# Fitting a nanobody to an anti-sigma factor antagonist

The surface in play is a patch of loops and helices on a bacterial anti-sigma factor antagonist, where exposed hydrophobic side chains lie among polar and acidic ones. A 122-residue nanobody covers it with its three binding loops (CDRs) and part of its framework.

Target: MRPIVRVEGNVGTMMLIGQFDFNLHKDFRQASQELLDNAAVQEIRVDFDQVPFLDSSALGMLLLLKERAASQKKSMVLVNCHEAVLQVFEIACFNKMFTIRPAG

Starting binder: EVQLLESGGGEVQPGGSLRLSCAASGFTVSSADMSWYRQAPGKQREWVSTIFRGGKTLYAESVKGRFTISRDNAKNTLYLQMSSLRAEDTAVYYCAKFNLLFSSDSDENFSWGQGTLVTVKP

Structure prediction before any mutation:
């Protein structure tokens, strides 16, 4: 499912829908570029509310977005993360690299 | 050995109801994150619903309010109660157990059942 991009003020949100894996790579890159190109966006939120799981390719995509956001002095937050996603983030030590907010 | 056996599919009229079952062996359903997926002819497999090991449930927007995922730990069985069925719900439904593997091939991160066909007649 193609990510949904919303911009409100200085916050740009990418809403991921369904499993976040390699099949999303093209659409994730496209949505990332849209947020990076928007000069009003100072914080990028990746919203996991509709994401039941993710894999190792998804971790790489998030790391790349973090690097690109930092080069433009934009912050990045991972929001609405459910149990399986949080567990993958913990094993990958993403809590040391990202601001992560659990769902609910 | 993990095995997942779906049953309960069939033909139904629009607006009807079905309950799918997934009998599990080789693990305890309450100790795993369990999901239902579906695949319509000529389409990619799509996520339908998940029940996490902690009991929280999550639904795709297209089925929210119509489908209910549940489990019976005594029978070691996962369920999908489907109501208000529509023609677009026609698909093979798969039970899946998440394995927490770091594979870029996402199918390898799950154990899959054989599938059960649901047909909603026009």
């Amino acid at each position: 499912m193609r990510p949904i991009v919303r911009v409100e003020g200085n916050v740009g949100t990418m809403m991921l829908i369904g499993q976040f894996d390699f099949n999303l790579h093209k659409d994730f890159r496209q949505a990332s570029q849209e947020l990076l190109d928007n000069a009003a966006v100072q914080e990028i939120r990746v919203d996991f509310d509709q994401v039941p799981f993710l894999d190792s390719s998804a971790l790489g995509m998030l790391l790349l977005l973090k690097e690109r956001a930092a080069s433009q002095k934009k912050s990045m937050v991972l929001v609405n993360c459910h149990e399986a996603v949080l567990q993958v983030f913990e094993i990958a030590c993403f809590n040391k690299m990202f601001t992560i907010r659990p769902a609910g | 050995e993990v095995q997942l056996l779906e049953s309960g599919g069939g033909e139904v009229q629009p607006g009807g109801s079905l309950r799918l079952s997934c009998a599990a062996s080789g693990f305890t359903v309450s100790s795993a994150d369990m999901s239902w997926y579906r695949q319509a002819p000529g389409k990619q497999r799509e996520w339908v619903s998940t029940i996490f090991r902690g009991g929280k449930t999550l639904y795709a927007e297209s089925v929210k309010g119509r489908f209910t995922i549940s489990r019976d730990n005594a029978k070691n069985t996962l369920y999908l109660q489907m109501s208000s069925l529509r023609a677009e719900d026609t698909a093979v439904y798969y039970c899946a157990k998440f394995n927490l593997l770091f594979s870029s091939d996402s199918d390898e991160n799950f154990s899959w059942g054989q599938g059960t066909l649901v047909t909603v007649k026009p």

All structures and binding effects here are computed, not measured. Numbering runs sequentially along each chain, and residues belong to the binder unless marked as the target's.

At the start, Trp47, Thr50 and Phe52 gather around target Pro52. CDR3 sets Phe98 and Phe110 against target Phe53, while Leu100 and Phe102 reach the helices. Each step mutates the current lead, the best design so far.

## CDR2 and the helix-facing side of CDR3

Problem: Real talk, is Thr50Arg with Tyr59Ile and Ser104Arg bad news for binding?

Solution: Yes, predicted binding suffers. Thr50 rests on target Pro52, while Tyr59 and Ser104 only graze the surface. The variant cannot be placed reliably, so crowding by the arginines is only a guess.

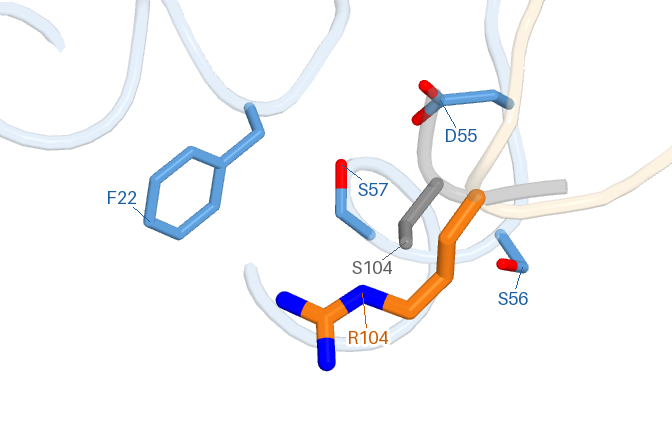
Ser104Arg, old side chain gray and new orange, with target Phe22, Asp55, Ser56 and Ser57 in blue. Throughout, dashed lines are the polar contacts of just the one model drawn; the discussion ignores those that don't recur across predictions.

Problem: How does Leu100Val with Phe102His stack up against the current lead?

Solution: Behind it, in the prediction. The original pair covers target Leu59, Gln87, Val88 and Ile91. A shorter valine and a polar histidine may suit that mostly greasy patch less well.

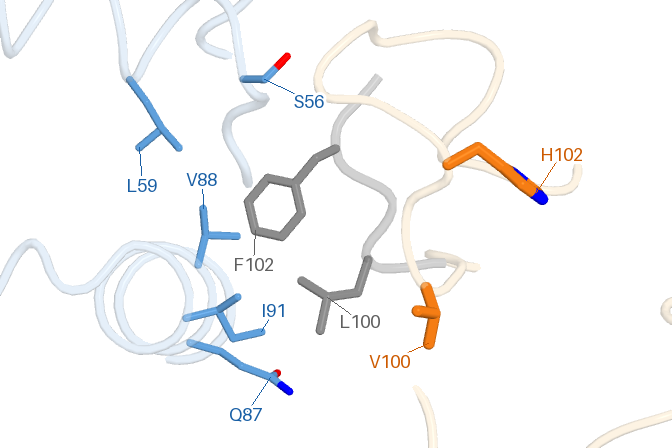
Phe102His and Leu100Val overlaid on the earlier pose, near target Leu59, Gln87, Val88 and Ile91.

Problem: Is it true, as a colleague thinks, that Phe52Tyr, Leu100Pro and Phe102Tyr together weaken binding?

Solution: No, predicted binding is stronger, and all three join the current lead. Tyr52 keeps an aromatic ring against target Glu83 and Ala84 and adds a hydrogen bond to the backbone of target Pro52, something phenylalanine's side chain cannot do. Pro100 gives up leucine's contacts. Tyr102 leaves target Leu59 and Ile91, keeps target Val88 and bonds through its backbone to target Ser56. No single mutation can claim the gain.

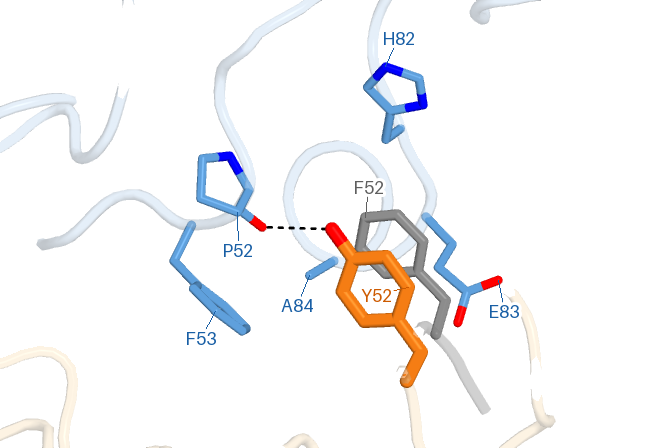
Phe52Tyr among target Pro52, Phe53, His82, Glu83 and Ala84.

## Around target Pro52, Phe53 and Asp55

Problem: After Leu58Gln and Ser104His, does the nanobody bind more or less avidly?

Solution: Far less avidly, the prediction says. Leu58 lies against target Pro52 and His82, and Ser104 makes a backbone hydrogen bond with target Ser56. Polar glutamine may be a poor partner for those two rings.

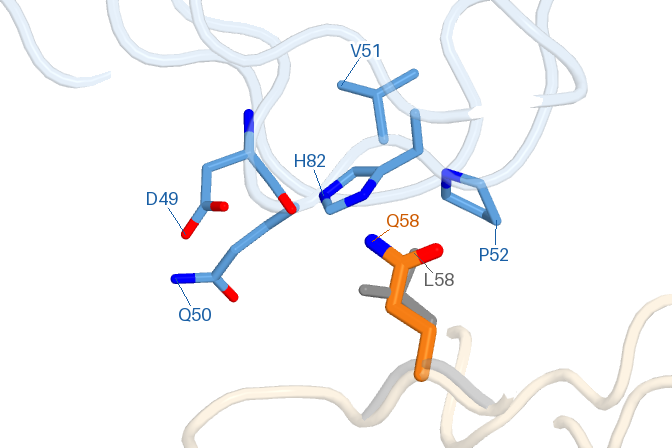
Leu58Gln overlaid on the earlier pose, near target Pro52 and His82.

Problem: Are Asp33Val and Phe110Met bad news?

Solution: Yes, predicted binding suffers badly. Both original residues touch target Phe53, and Phe110 also meets target Gln19. Trading an aromatic ring for flexible methionine could loosen that cluster.

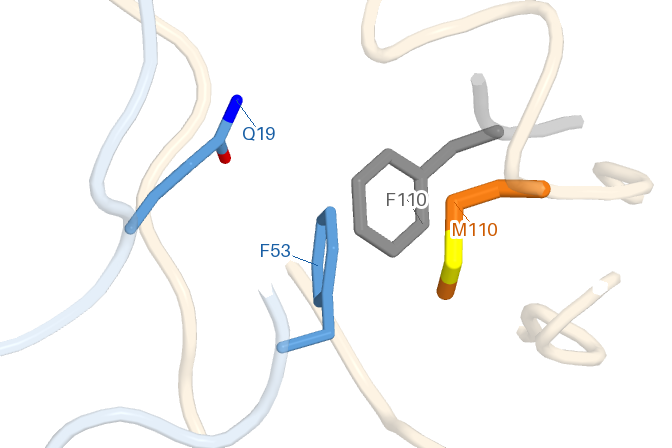
Phe110Met beside target Gln19 and Phe53.

Problem: How does Asp33Glu with Asn109Asp compare with the current lead?

Solution: Far behind in computed binding. Asn109 skims target Asp55, so an aspartate there may be repelled, while Glu33 needs extra room beside target Phe53.

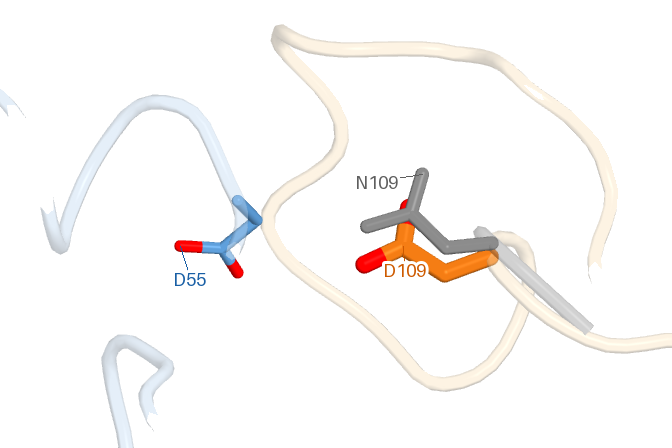
Asn109Asp overlaid on the earlier pose, near target Asp55.

Problem: Would a colleague be justified in expecting poorer binding from Asp33Gly and Leu58Asn?

Solution: Yes, it is predicted to be far poorer. Glycine removes a side chain touching target Phe53, and asparagine offers target Pro52 and His82 less hydrophobic surface. Either could matter.

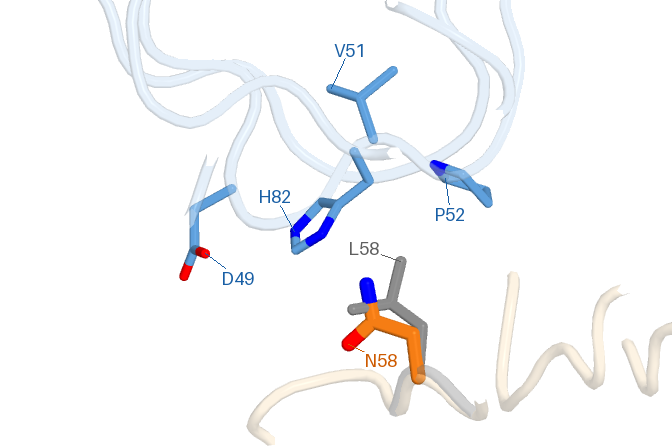
Leu58Asn overlaid on the earlier pose, near target Pro52 and His82.

Problem: With Leu58Trp and Phe110Tyr, is binding more or less avid?

Solution: Much less avid, as modelled. Tryptophan adds bulk by target Pro52 and His82, and tyrosine adds a hydroxyl near target Gln19 and Phe53. These spots may have little spare room.

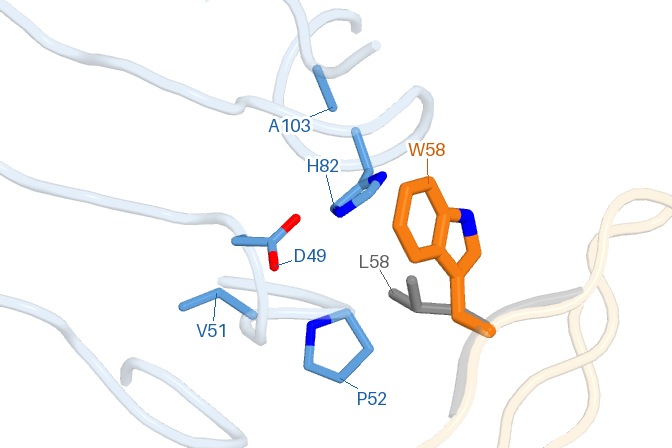
Leu58Trp overlaid on the earlier pose, near target Pro52, His82 and Ala103.

Problem: Honestly, do Asp33Leu and Leu58Ile spell trouble?

Solution: Yes, expected binding drops sharply. Greasy side chains look reasonable beside target Phe53 and Pro52, so shape may matter more than hydrophobicity. With no trustworthy placement, the contacts cannot settle it.

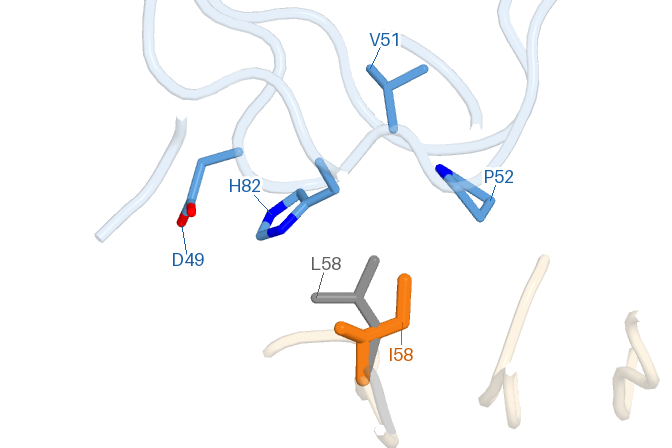
Leu58Ile overlaid on the earlier pose, near target Pro52 and His82.

## The rim from target Asp21 to Ser56

Problem: Where do Ser103Ile and Asn109Leu leave the binder against the current lead?

Solution: Far behind, by prediction. Ser103 brushes target Asp55 and Ser56, and Asn109 brushes the same aspartate. Hydrophobic replacements may sit poorly on this polar rim.

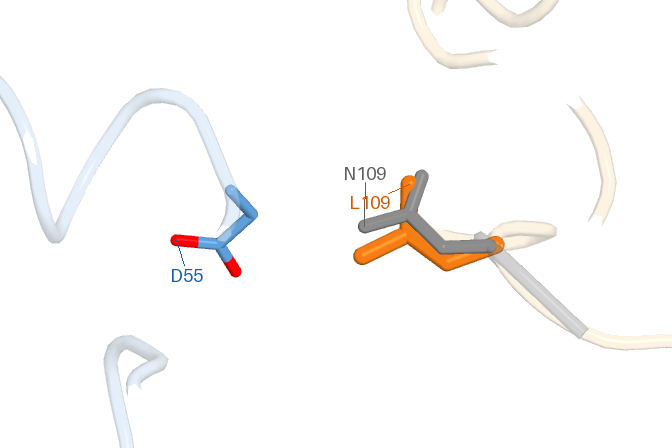
Asn109Leu overlaid on the earlier pose, near target Asp55.

Problem: Is it true that Tyr102Met with Ser106Arg binds more poorly?

Solution: No, predicted binding is comparable, and the current lead stays. Met102 preserves the backbone bond to target Ser56 and the contact with target Val88, suggesting that the ring is dispensable. Arg106 loses serine's hydrogen bond to target Asp21 and only grazes target Gln19. Elsewhere, Tyr59 gains a backbone bond with target Gln50, while Glu61 nears the like-charged target Asp49. These changes may cancel.

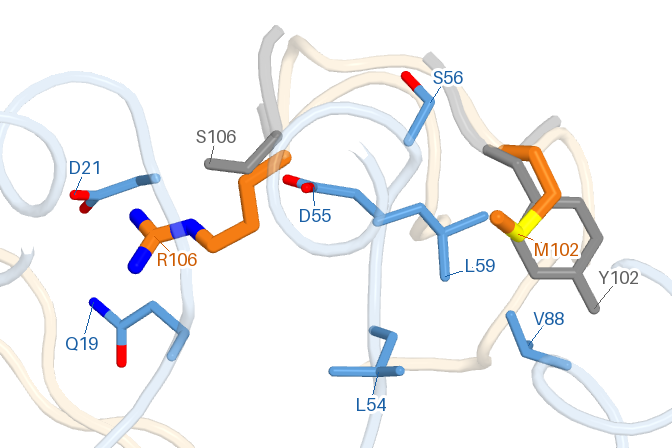
Tyr102Met and Ser106Arg with target Gln19, Asp21, Ser56 and Val88.

Problem: After Tyr52Trp, Ser103His and Phe110Tyr, is the grip tighter or looser?

Solution: Much looser, in the model. Tryptophan lacks the hydroxyl Tyr52 offers the backbone of target Pro52, and the other mutations add bulk near target Ser56 and Phe53. Any could contribute.

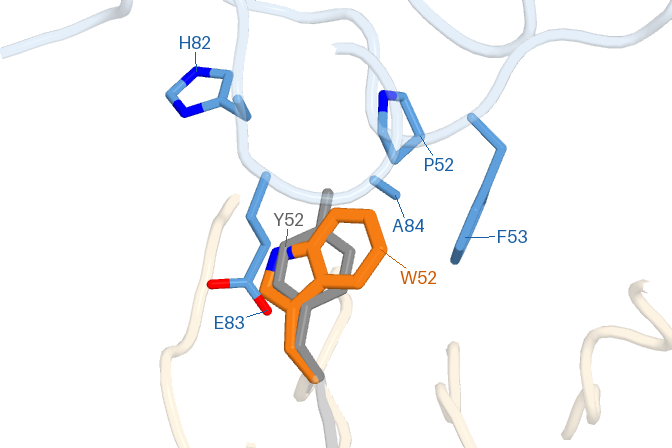
Tyr52Trp overlaid on the earlier pose, near target Pro52, Phe53 and Glu83.

Problem: Is Leu58Met with Tyr102Trp bad news?

Solution: Yes, computed binding falls steeply. Tryptophan may be too large between target Ser56 and Val88, or methionine may miss leucine's fit against target Pro52 and His82.

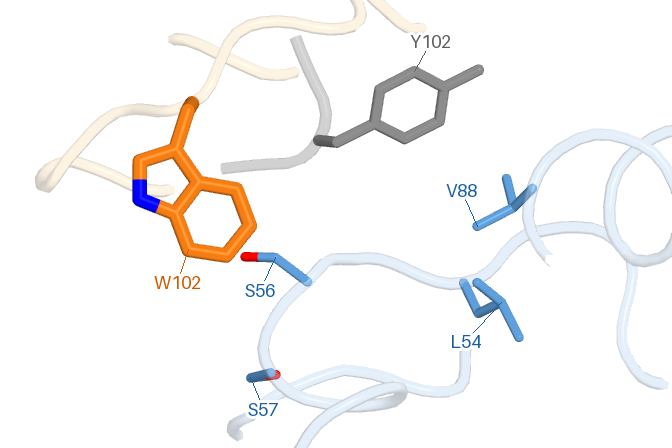
Tyr102Trp overlaid on the earlier pose, near target Ser56 and Val88.

Problem: How does Ser103Thr with Ser106Ile stack up?

Solution: Far behind the current lead in predicted binding. Isoleucine cannot keep serine's bond to target Asp21, but the Arg106 variant loses it too and holds level. Both new side chains branch next to the backbone, which may distort the loop.

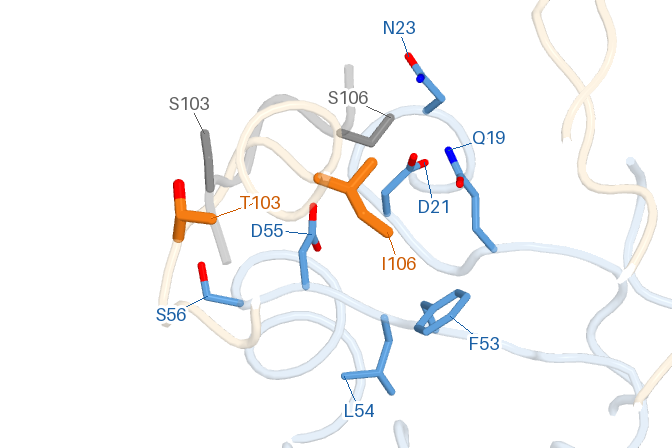
Ser106Ile and Ser103Thr with target Asp21, Asp55 and Ser56.

## Target Glu83 and the CDR3 turn

Problem: A colleague suspects that Gly54Ser with Ser106Leu weakens binding. Does it?

Solution: No, predicted binding strengthens, and both are carried forward. Leu106 trades serine's bond to target Asp21 for broad contact with target Gln19, Asp21, Phe53, Leu54 and Asp55, plus a backbone hydrogen bond with the last. Leucine branches farther out than isoleucine, which may help it fit. Ser54 bonds to target Glu83, where glycine had no lasting contact, so either mutation could be responsible. Arg53 also bonds to target Gln87, while Asp33 leaves target Phe53 and sits near the like-charged target Glu83.

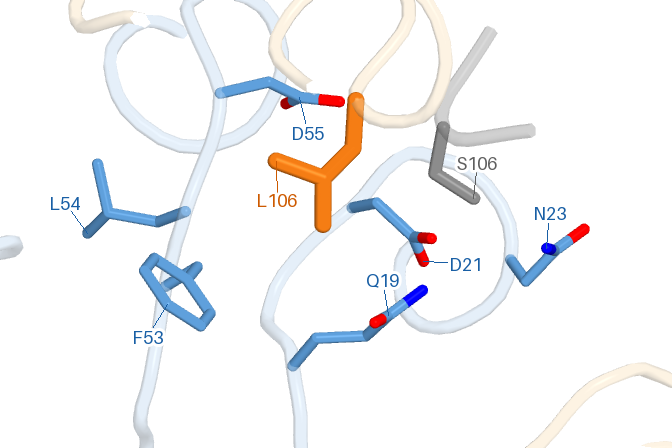
Ser106Leu with target Gln19, Asp21, Phe53, Leu54 and Asp55.

Problem: After Tyr52Gln and Ser104Phe, does the nanobody bind more or less avidly?

Solution: Far less avidly, as computed. Glutamine removes the ring lying against target His82, Glu83 and Ala84, and may lose the bond to target Pro52. Phenylalanine could crowd the turn at target Ser56.

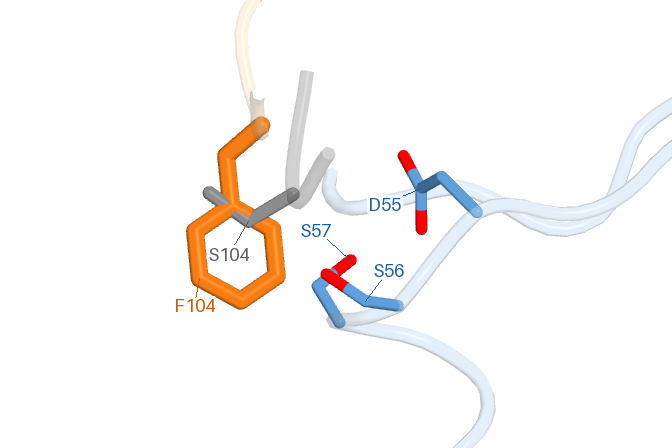
Ser104Phe overlaid on the earlier pose, near target Asp55, Ser56 and Ser57.

Problem: Real talk, are Asp33Ala and Ser104Pro bad news?

Solution: No, good news: predicted binding rises greatly, and both enter the current lead. Ala33 removes a negative charge near target Glu83. Arg53 now forms a salt bridge and a backbone hydrogen bond with that glutamate, releasing target Gln87. Ser54's bond and Tyr52's contact with target Ala84 lapse. Pro104 gives up the backbone bond with target Ser56 and only skims the rim. Charge relief and a stiffer turn are both plausible causes, and this step cannot separate them.

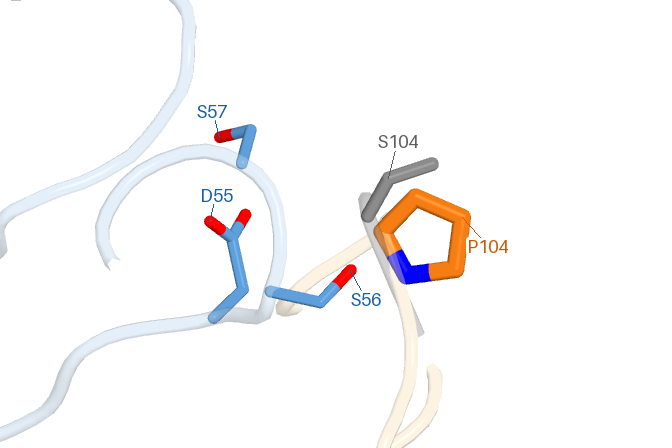
Ser104Pro beside target Asp55, Ser56 and Ser57.

Problem: How do Ala33Gly, Arg53Asn and Ser54Pro together fare against the current lead?

Solution: Far behind it, by prediction. Neutral asparagine cannot replace arginine's salt bridge to target Glu83. Ala33 and Ser54 make only glancing contact, but glycine and proline could reshape their loops.

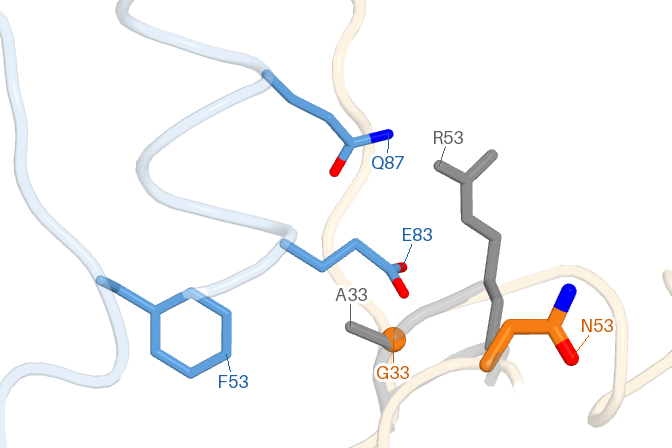
Arg53Asn and Ala33Gly overlaid on the earlier pose, near target Phe53, Glu83 and Gln87.

Problem: Is it true that Thr50Ile, Ser54Asp and Leu58Trp give poorer binding?

Solution: Yes, far poorer in the model. Asp54 puts an acid near target Glu83, inviting repulsion, while Ile50 and Trp58 may overfill the contacts with target Phe53, Pro52 and His82.

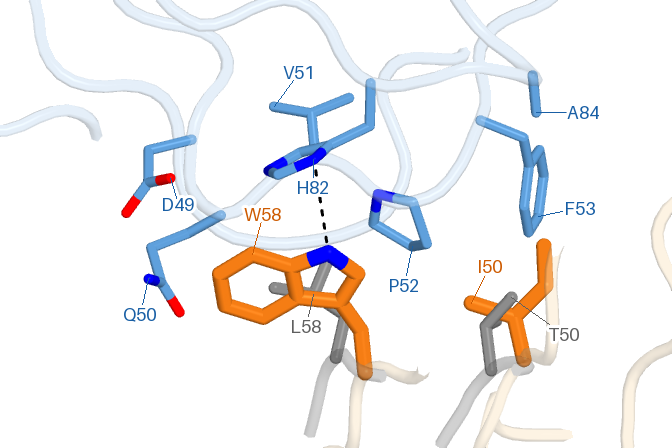
Leu58Trp and Thr50Ile with target Pro52, Phe53 and His82.

## The whole interface

The best design carries Asp33Ala, Phe52Tyr, Gly54Ser, Leu100Pro, Phe102Tyr, Ser104Pro and Ser106Leu, and is predicted to bind far better than the start.

Final binder: EVQLLESGGGEVQPGGSLRLSCAASGFTVSSAAMSWYRQAPGKQREWVSTIYRSGKTLYAESVKGRFTISRDNAKNTLYLQMSSLRAEDTAVYYCAKFNPLYSPDLDENFSWGQGTLVTVKP

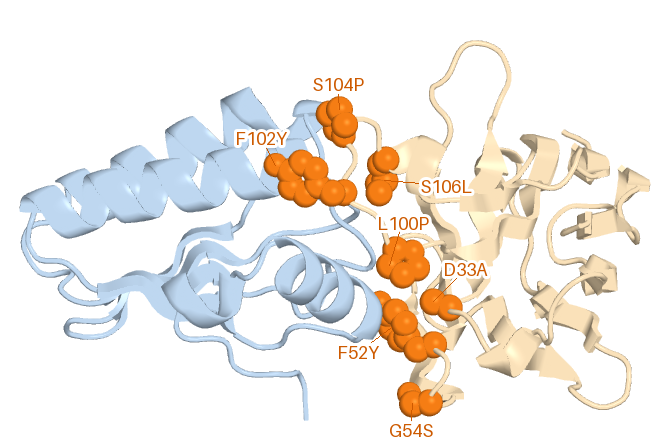
The final complex, target pale blue and binder pale orange, with side chains that differ from the start as orange spheres.

The predictions favor a closely fitted hydrophobic center: Trp47 and Leu58 on target Pro52, and Thr50, Phe98, Leu106 and Phe110 around target Phe53. Hydrogen bonds frame it, from Tyr37 to target Gln19 and from Tyr52 to the backbone of target Pro52.

Near target Glu83, they favor a positive Arg53 and a small, neutral Ala33. In CDR3, they favor prolines at 100 and 104, a small Ser103 whose backbone bonds to target Ser56, and tyrosine at 102, where methionine may also serve.

They argue against acids facing target Glu83 or Asp55, bulky residues at 103 and 104, and replacing Tyr52, Leu58 or Phe110. Because every step changes several residues, these preferences are inferred from combinations.